Side-chain changes in a minibinder against the arsenate-mycothiol transferase ArsC2

The binder covers a patch of ArsC2 made of loops and stretches of helix, where leucines and prolines lie among polar and charged side chains. It is a 64-residue minibinder that meets this surface with two helices. All structures and effects on binding described here come from computational prediction, and none has been measured in a laboratory.

Target sequence: MRKLKVLFLCTGNSCRSVMGETQLRHIAGDRFEVHSAGTSPKGINPIARQVLEETGVDTDGIRSKHLSEFLESEIDYAIIVCDDAAESCPRAWPGLRNKLLWPFEDPPAFPGTEAEKLNKFREVRDAIRQRLTSWVAELEASGAFEQK

Starting binder sequence: QSREELERELAELNKRFERATDAHYKAGKALKGSSPEVMEALGDMLDAMVLLALEIKRRMRAAQ

In silico complex, binder last:
């Protein structure tokens, strides 16, 4: 059975796309080959790493990458987690089969105290996990993991 | 053209592509929808860079 290849994309590849990558790998890494990238990589946000680790997901080896590393790859799903990255994602990408737009709030940009920002990171982490859980169930129901 | 020359060309193109995607993002924020034809042209340039990168990779495979 071939794993489906998923690329999470945002601008910085520092928070939301990393949350997508690590959480999908945790939930269903037996069914997906998961990556993330950005249009303007900025390094892994340490608070994003912290809140992911609170839930027991593995964050070893994650890094911010530019989408150019994936241009020759066959990508079953590109999941774009911010509107800005959707506009900068190349349209001429022959290996990309499906593009999904799932915008989420940007936790680093949230105004507030350090405690309020930390809670926003957790909120967005959980929203992404919920959407991924629903999406995997949708794919199961549609037969996406059944090979012909 | 040698595989080594193709590798150098691809590395340089990827650096330019990274700058171009960053510039596209910044232009979009600065223009805020006021010049959609400029953003379309910049998007066309990104597409051209992708197609060129893929052609270089194809030639590298052929040069093995």
């Amino acid at each position: 059975m071939r794993k489906l290849k998923v690329l999470f994309l945002c601008t910085g590849n520092s928070c939301r796309s990393v949350m997508g990558e690590t959480q999908l790998r945790h939930i269903a890494g037996d069914r997906f080959e998961v990556h993330s990238a950005g249009t303007s990589p900025k390094g892994i946000n340490p608070i994003a790493r912290q809140v992911l680790e609170e839930t027991g997901v593995d964050t070893d080896g994650i890094r911010s990458k530019h989408l150019s590393e994936f241009l020759e790859s066959e990508i079953d799903y590109a999941i774009i987690v911010c509107d800005d990255a959707a506009e900068s994602c190349p349209r001429a990408w022959p290996g990309l089969r499906n593009k999904l737009l799932w915008p989420f709030e940007d936790p680093p940009a949230f105004p507030g105290t350090e405690a309020e920002k930390l809670n926003k990171f957790r909120e967005v982490r959980d929203a992404i996990r919920q959407r991924l859980t629903s999406w995997v169930a949708e794919l199961e129901a549609s037969g996406a993991f059944e090979q012909k | 053209q040698s595989r080594e020359e193709l590798e150098r060309e691809l590395a340089e193109l990827n650096k330019r592509f990274e700058r171009a995607t960053d510039a596209h993002y910044k232009a979009g924020k600065a223009l805020k929808g006021s010049s959609p034809e400029v953003m379309e042209a910049l998007g066309d340039m990104l597409d051209a860079m992708v197609l060129l990168a893929l052609e270089i990779k194809r030639r590298m495979r052929a040069a093995q």

Each candidate is made from, and compared with, the best design so far, which is initially the starting binder. Changes always refer to binder positions.

1. N14D/L51K is inferior by the score. In the starting binder, N14 of helix 1 only grazes target S68, while L51 of helix 2 rests against target A92. The candidate has no reliable predicted placement, so its new contacts cannot be read. Putting a charge against an alanine may be costly, but the effects of the two changes cannot be separated here. Neither is kept.

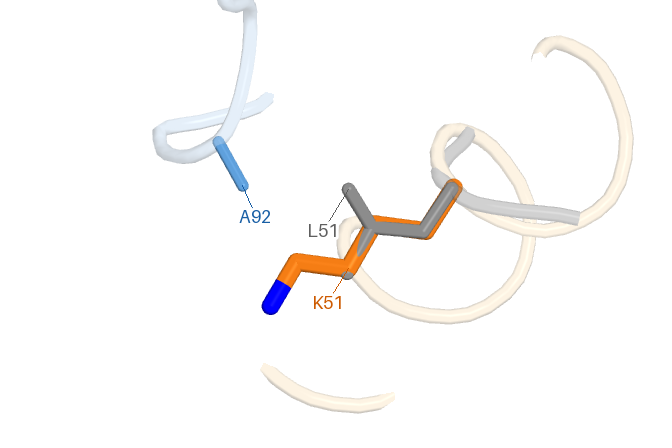
The L51K change beside target A92, with the old side chain in gray, the new one in orange and target residues in blue. These views use one predicted model apiece and draw its polar contacts as dashes; the description keeps to bonds found in a majority of the models.

2. D22N is expected to hurt badly and is discarded. Binder D22, in helix 1, lies against target S40 and hydrogen-bonds to it; with asparagine, the complex is no longer modelled with confidence. The two side chains are almost the same size, which suggests that the site depends on the negative charge or on having both oxygens available as hydrogen-bond acceptors.

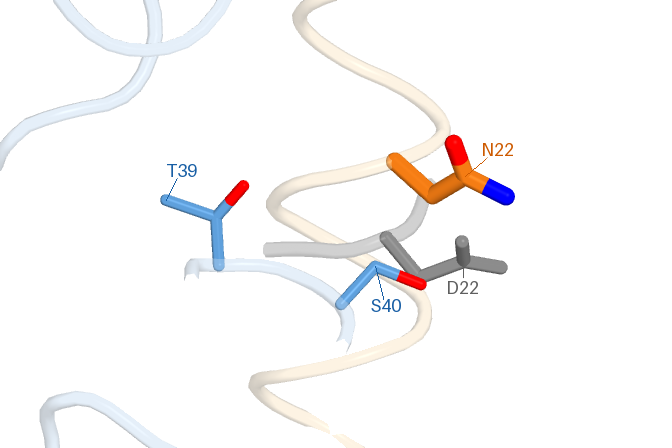
The D22N change with target T39 and S40.

3. D47V is inferior by the score, and aspartate stays. Binder D47, in helix 2, packs against target R91 and A92, hydrogen-bonds to their backbone and forms a salt bridge with R91. A valine side chain can supply none of these polar interactions, which probably explains why the candidate finds no dependable binding position.

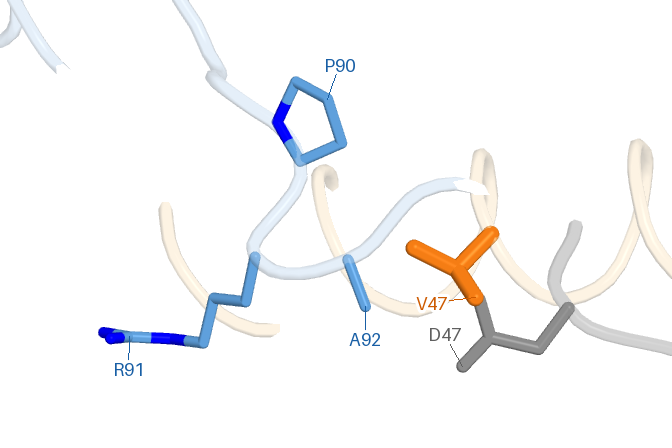
The D47V change with target P90, R91 and A92.

4. N14L leaves the score essentially unchanged. Where asparagine only brushes target S68, leucine packs against both H66 and S68, and the binder shifts. Binder D22 gains a salt bridge with target K42, binder L42 meets target E87, and binder K57 hydrogen-bonds to the backbone of target S68. However, binder F17 loses its packing on target H66, L67 and S68. The gains and losses appear to cancel, and the starting binder remains the best design so far.

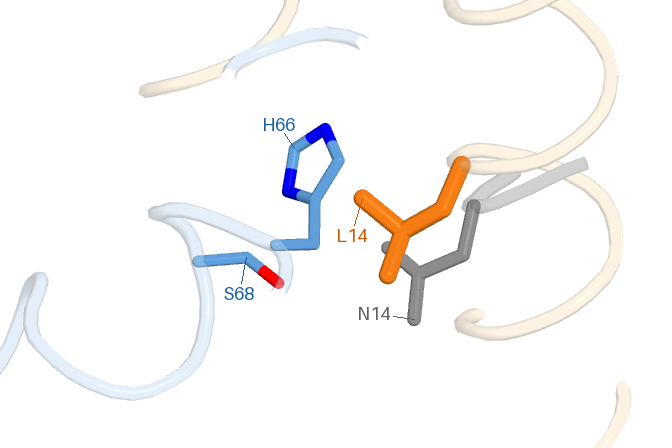
The N14L change with target H66 and S68, the old binder being superimposed on the new pose.

5. G43S is expected to help and is carried forward. Binder G43, in helix 2, makes a backbone hydrogen bond to target R91, whereas serine has only light contact with target E87 and R91. These contacts do not account for the gain. Serine is less flexible than glycine and may steady the helix.

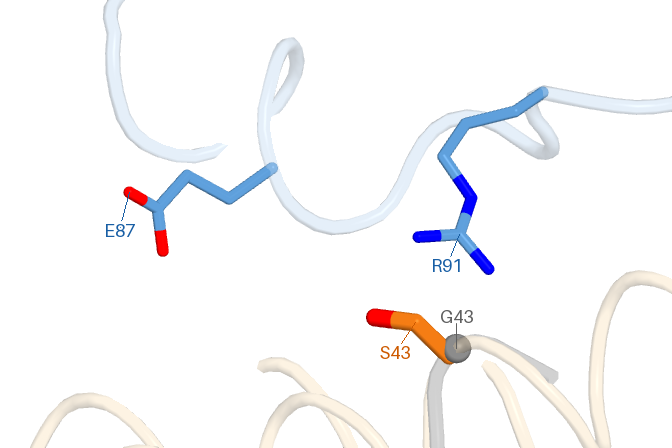
The G43S change with target E87 and R91.

6. H24K is far inferior by the score. Binder H24, in helix 1, sits against target S88 and hydrogen-bonds to it, and the lysine variant has no trustworthy modelled position. Although lysine can donate hydrogen bonds, its long, flexible chain probably cannot reproduce the fit of a compact ring. Histidine is retained.

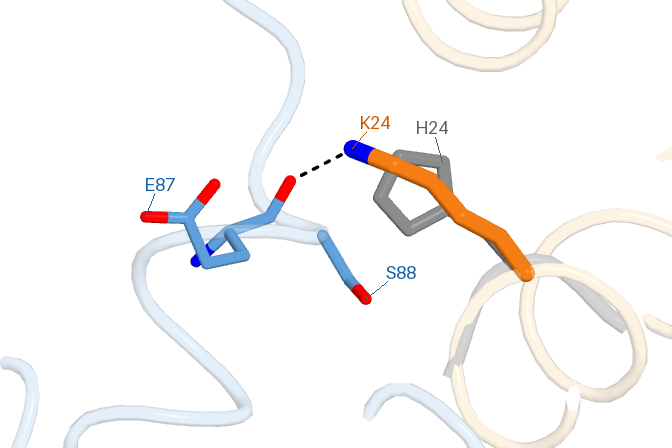
The H24K change with target E87 and S88.

7. F17M/L51V is expected to hurt considerably. The ring of binder F17, in helix 1, spans target H66, L67, S68, L71 and P90, of which methionine reaches only L71. At position 51, the shorter valine loses leucine's contact with target A92. Binder L46 picks up target P90, but the salt bridge from binder K57 to target E72 disappears. Both changes reduce nonpolar packing, so either could contribute, and both are dropped.

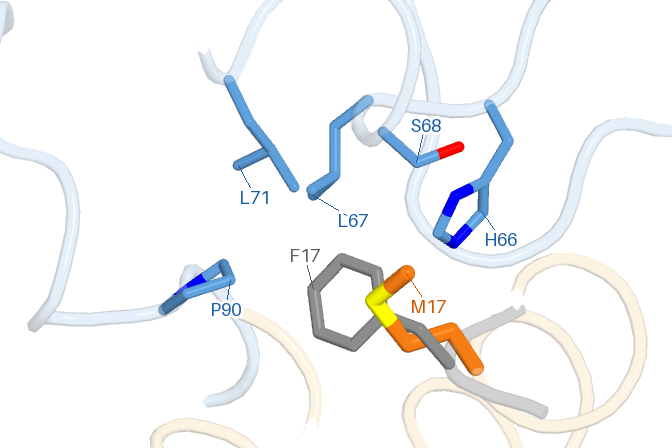
The F17M change with target H66, L67, S68, L71 and P90.

8. F17L is inferior by the score and is not kept. Of the target residues under the phenylalanine ring, leucine contacts only S68. Binder L46 gains packing on target S88 and P90, but binder T21 loses its hydrogen bond to the backbone of target T39 and its packing on T39 and H66. Together with the methionine variant, this suggests that hydrophobicity alone is insufficient and that the site favors a broad, flat ring.

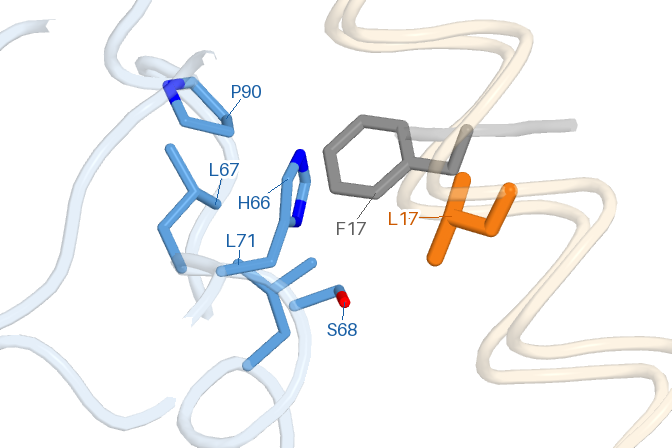
The F17L change with target H66, L67, S68, L71 and P90.

9. A53I is superior by the score and joins G43S in the best design so far. Alanine at this helix 2 position makes no lasting contact with the target, while isoleucine reaches target L71. The larger side chain probably helps by extending the nonpolar cover that binder V50 and L54 already give this leucine.

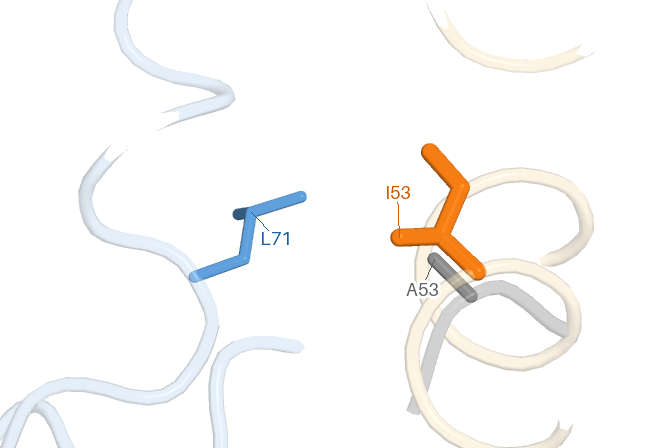
The A53I change with target L71.

10. E40I/D44S is expected to hurt. Binder E40 and D44, one turn apart in helix 2, each form a salt bridge with target R91, and neither replacement keeps a stable contact with the target. The loss of negative charge around the arginine is the likely cause, although the share of each position is unknown. Both acids stay.

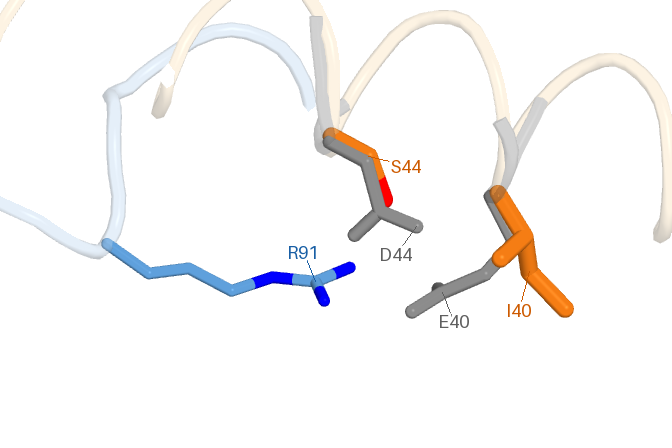
The E40I/D44S changes with target R91.

11. Y25G/M45T is superior by the score, and both changes are carried forward. Binder Y25, in helix 1, packs against target T11 and D84; glycine gives this up and only skims target S88. Position 45, in helix 2, has no persistent target contact as either methionine or threonine. The contacts do not explain the improvement. Removing a bulky ring might let helix 1 settle more comfortably, but neither change is tested alone.

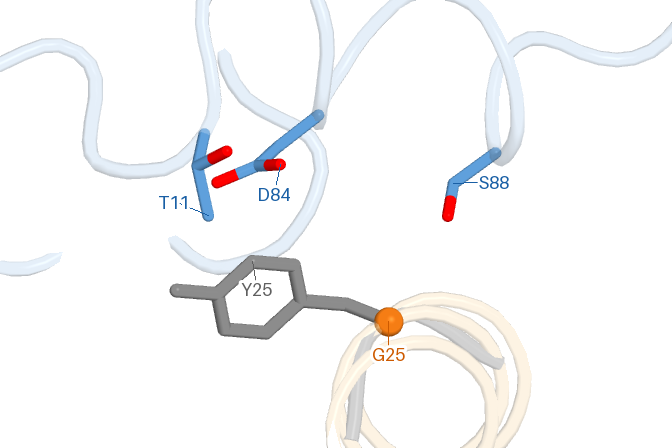
The Y25G change with target T11, D84 and S88.

12. M60I makes no appreciable difference to the score and is not adopted. Neither methionine nor isoleucine at this helix 2 position holds a contact with the target, consistent with a neutral exchange of nonpolar residues outside the interface.

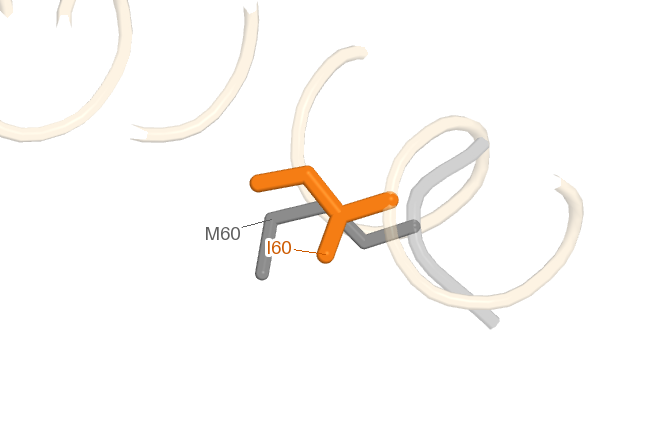
The M60I change, with no target residue near enough to be drawn.

13. K57A is expected to hurt severely, so lysine remains. In the best design so far, binder K57 of helix 2 lies against target E72, which alanine scarcely reaches. Elsewhere, binder F17, D22 and H24 lose their packing on target P90, S40 and E87, respectively. Binder E18 gains a hydrogen bond to target S68, and binder L46 gains packing on target P90. A long, positive side chain beside the glutamate may therefore help to position the whole binder.

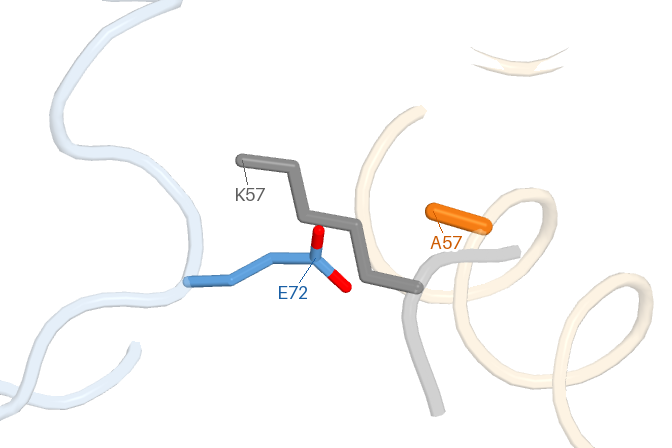
The K57A change with target E72, the old binder being superimposed on the new pose.

14. E18R scores about level with the best design so far and is set aside. Glutamate and arginine at this helix 1 position both pack against target H66. Since reversing the charge has so little effect, the contact probably relies on the hydrocarbon stem common to both.

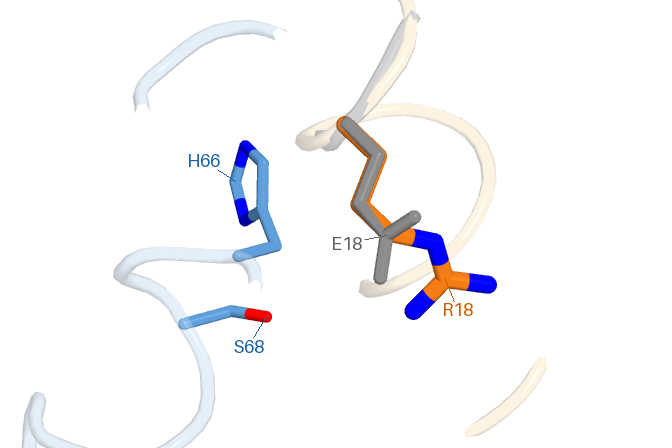
The E18R change with target H66 and S68.

15. D22E/D47S is inferior by the score. At binder position 22, the longer glutamate still touches target S40 but loses the hydrogen bond. At position 47, serine keeps the packing and backbone hydrogen bond to target A92 but loses every interaction with R91. Either loss could be responsible, and both aspartates are retained. With the earlier single changes, the result suggests that aspartate's combination of charge and short reach suits both sites.

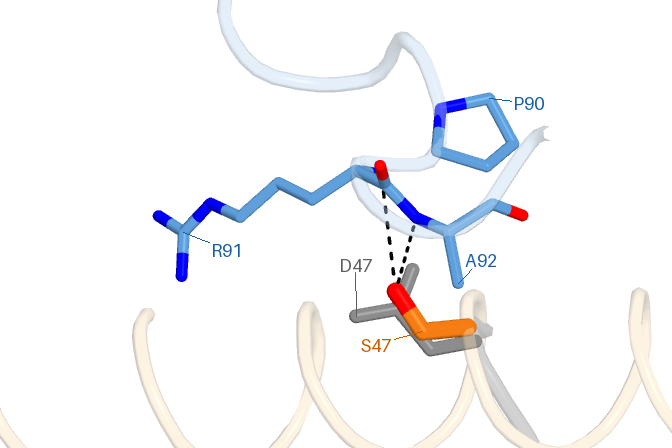
The D47S change with target P90, R91 and A92.

16. N14D/E18R is expected to help and is adopted. Binder D14 forms a hydrogen bond to target S68, which asparagine only grazes. One turn along helix 1, R18 keeps the packing on target H66 and also hydrogen-bonds to S68. Because E18R alone is neutral in the same background, the gain appears to need D14, either by itself or in partnership with the arginine. The opposite charges may hold each other in position over the serine. The result also casts suspicion on L51K in candidate 1, although that background differs.

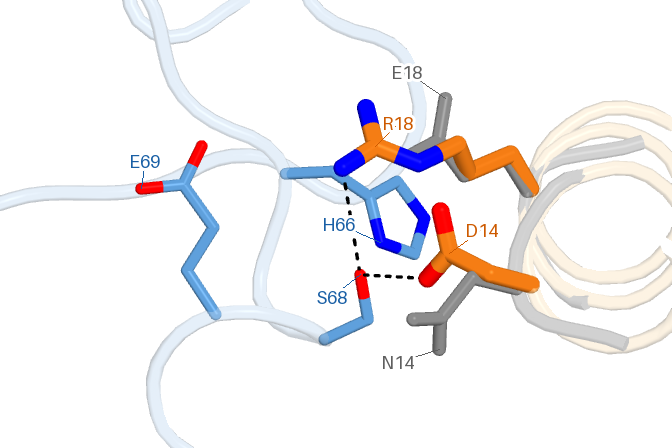
The N14D/E18R changes with target H66, S68 and E69.

The best design overall carries N14D/E18R/Y25G/G43S/M45T/A53I. It is far superior to the starting binder by the score, and its interface is predicted with confidence. In this model, the backbone of binder G25 also hydrogen-bonds to target S88, and binder K29 forms a salt bridge with target D84.

Final binder sequence: QSREELERELAELDKRFRRATDAHGKAGKALKGSSPEVMEALSDTLDAMVLLILEIKRRMRAAQ

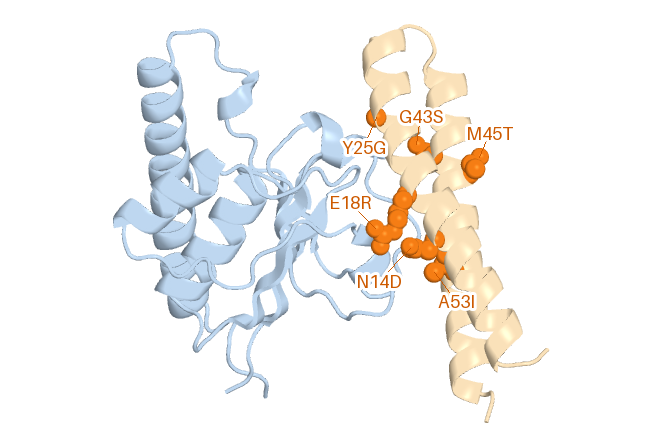
The whole final complex, with the target in pale blue, the binder in pale orange and side chains that differ from the start as orange spheres.

Against this target, the predictions favor a nonpolar center surrounded by closely matched polar groups. The center takes an aromatic ring at binder position 17, over target H66, L67, S68 and P90. Hydrophobic side chains at binder positions 50, 53 and 54 cover target L71, and leucine at 51 meets target A92. On helix 2, acids at 40, 44 and 47 suit target R91, with aspartate at 47 also engaging the target backbone, while binder K57 and R61 complement target E72. On helix 1, the favored polar partners are threonine at 21 for target T39 and H66, aspartate at 22 for target S40, histidine at 24 for target S88, and aspartate at 14 with arginine at 18 for target S68. A large side chain at binder position 25 appears unnecessary.

The predictions disfavor replacing the ring at 17 with an aliphatic chain, removing the acids around target R91, and shortening binder K57 to alanine. Even modest-looking substitutions at the hydrogen-bonding positions, such as D22N and H24K, are expected to weaken binding greatly.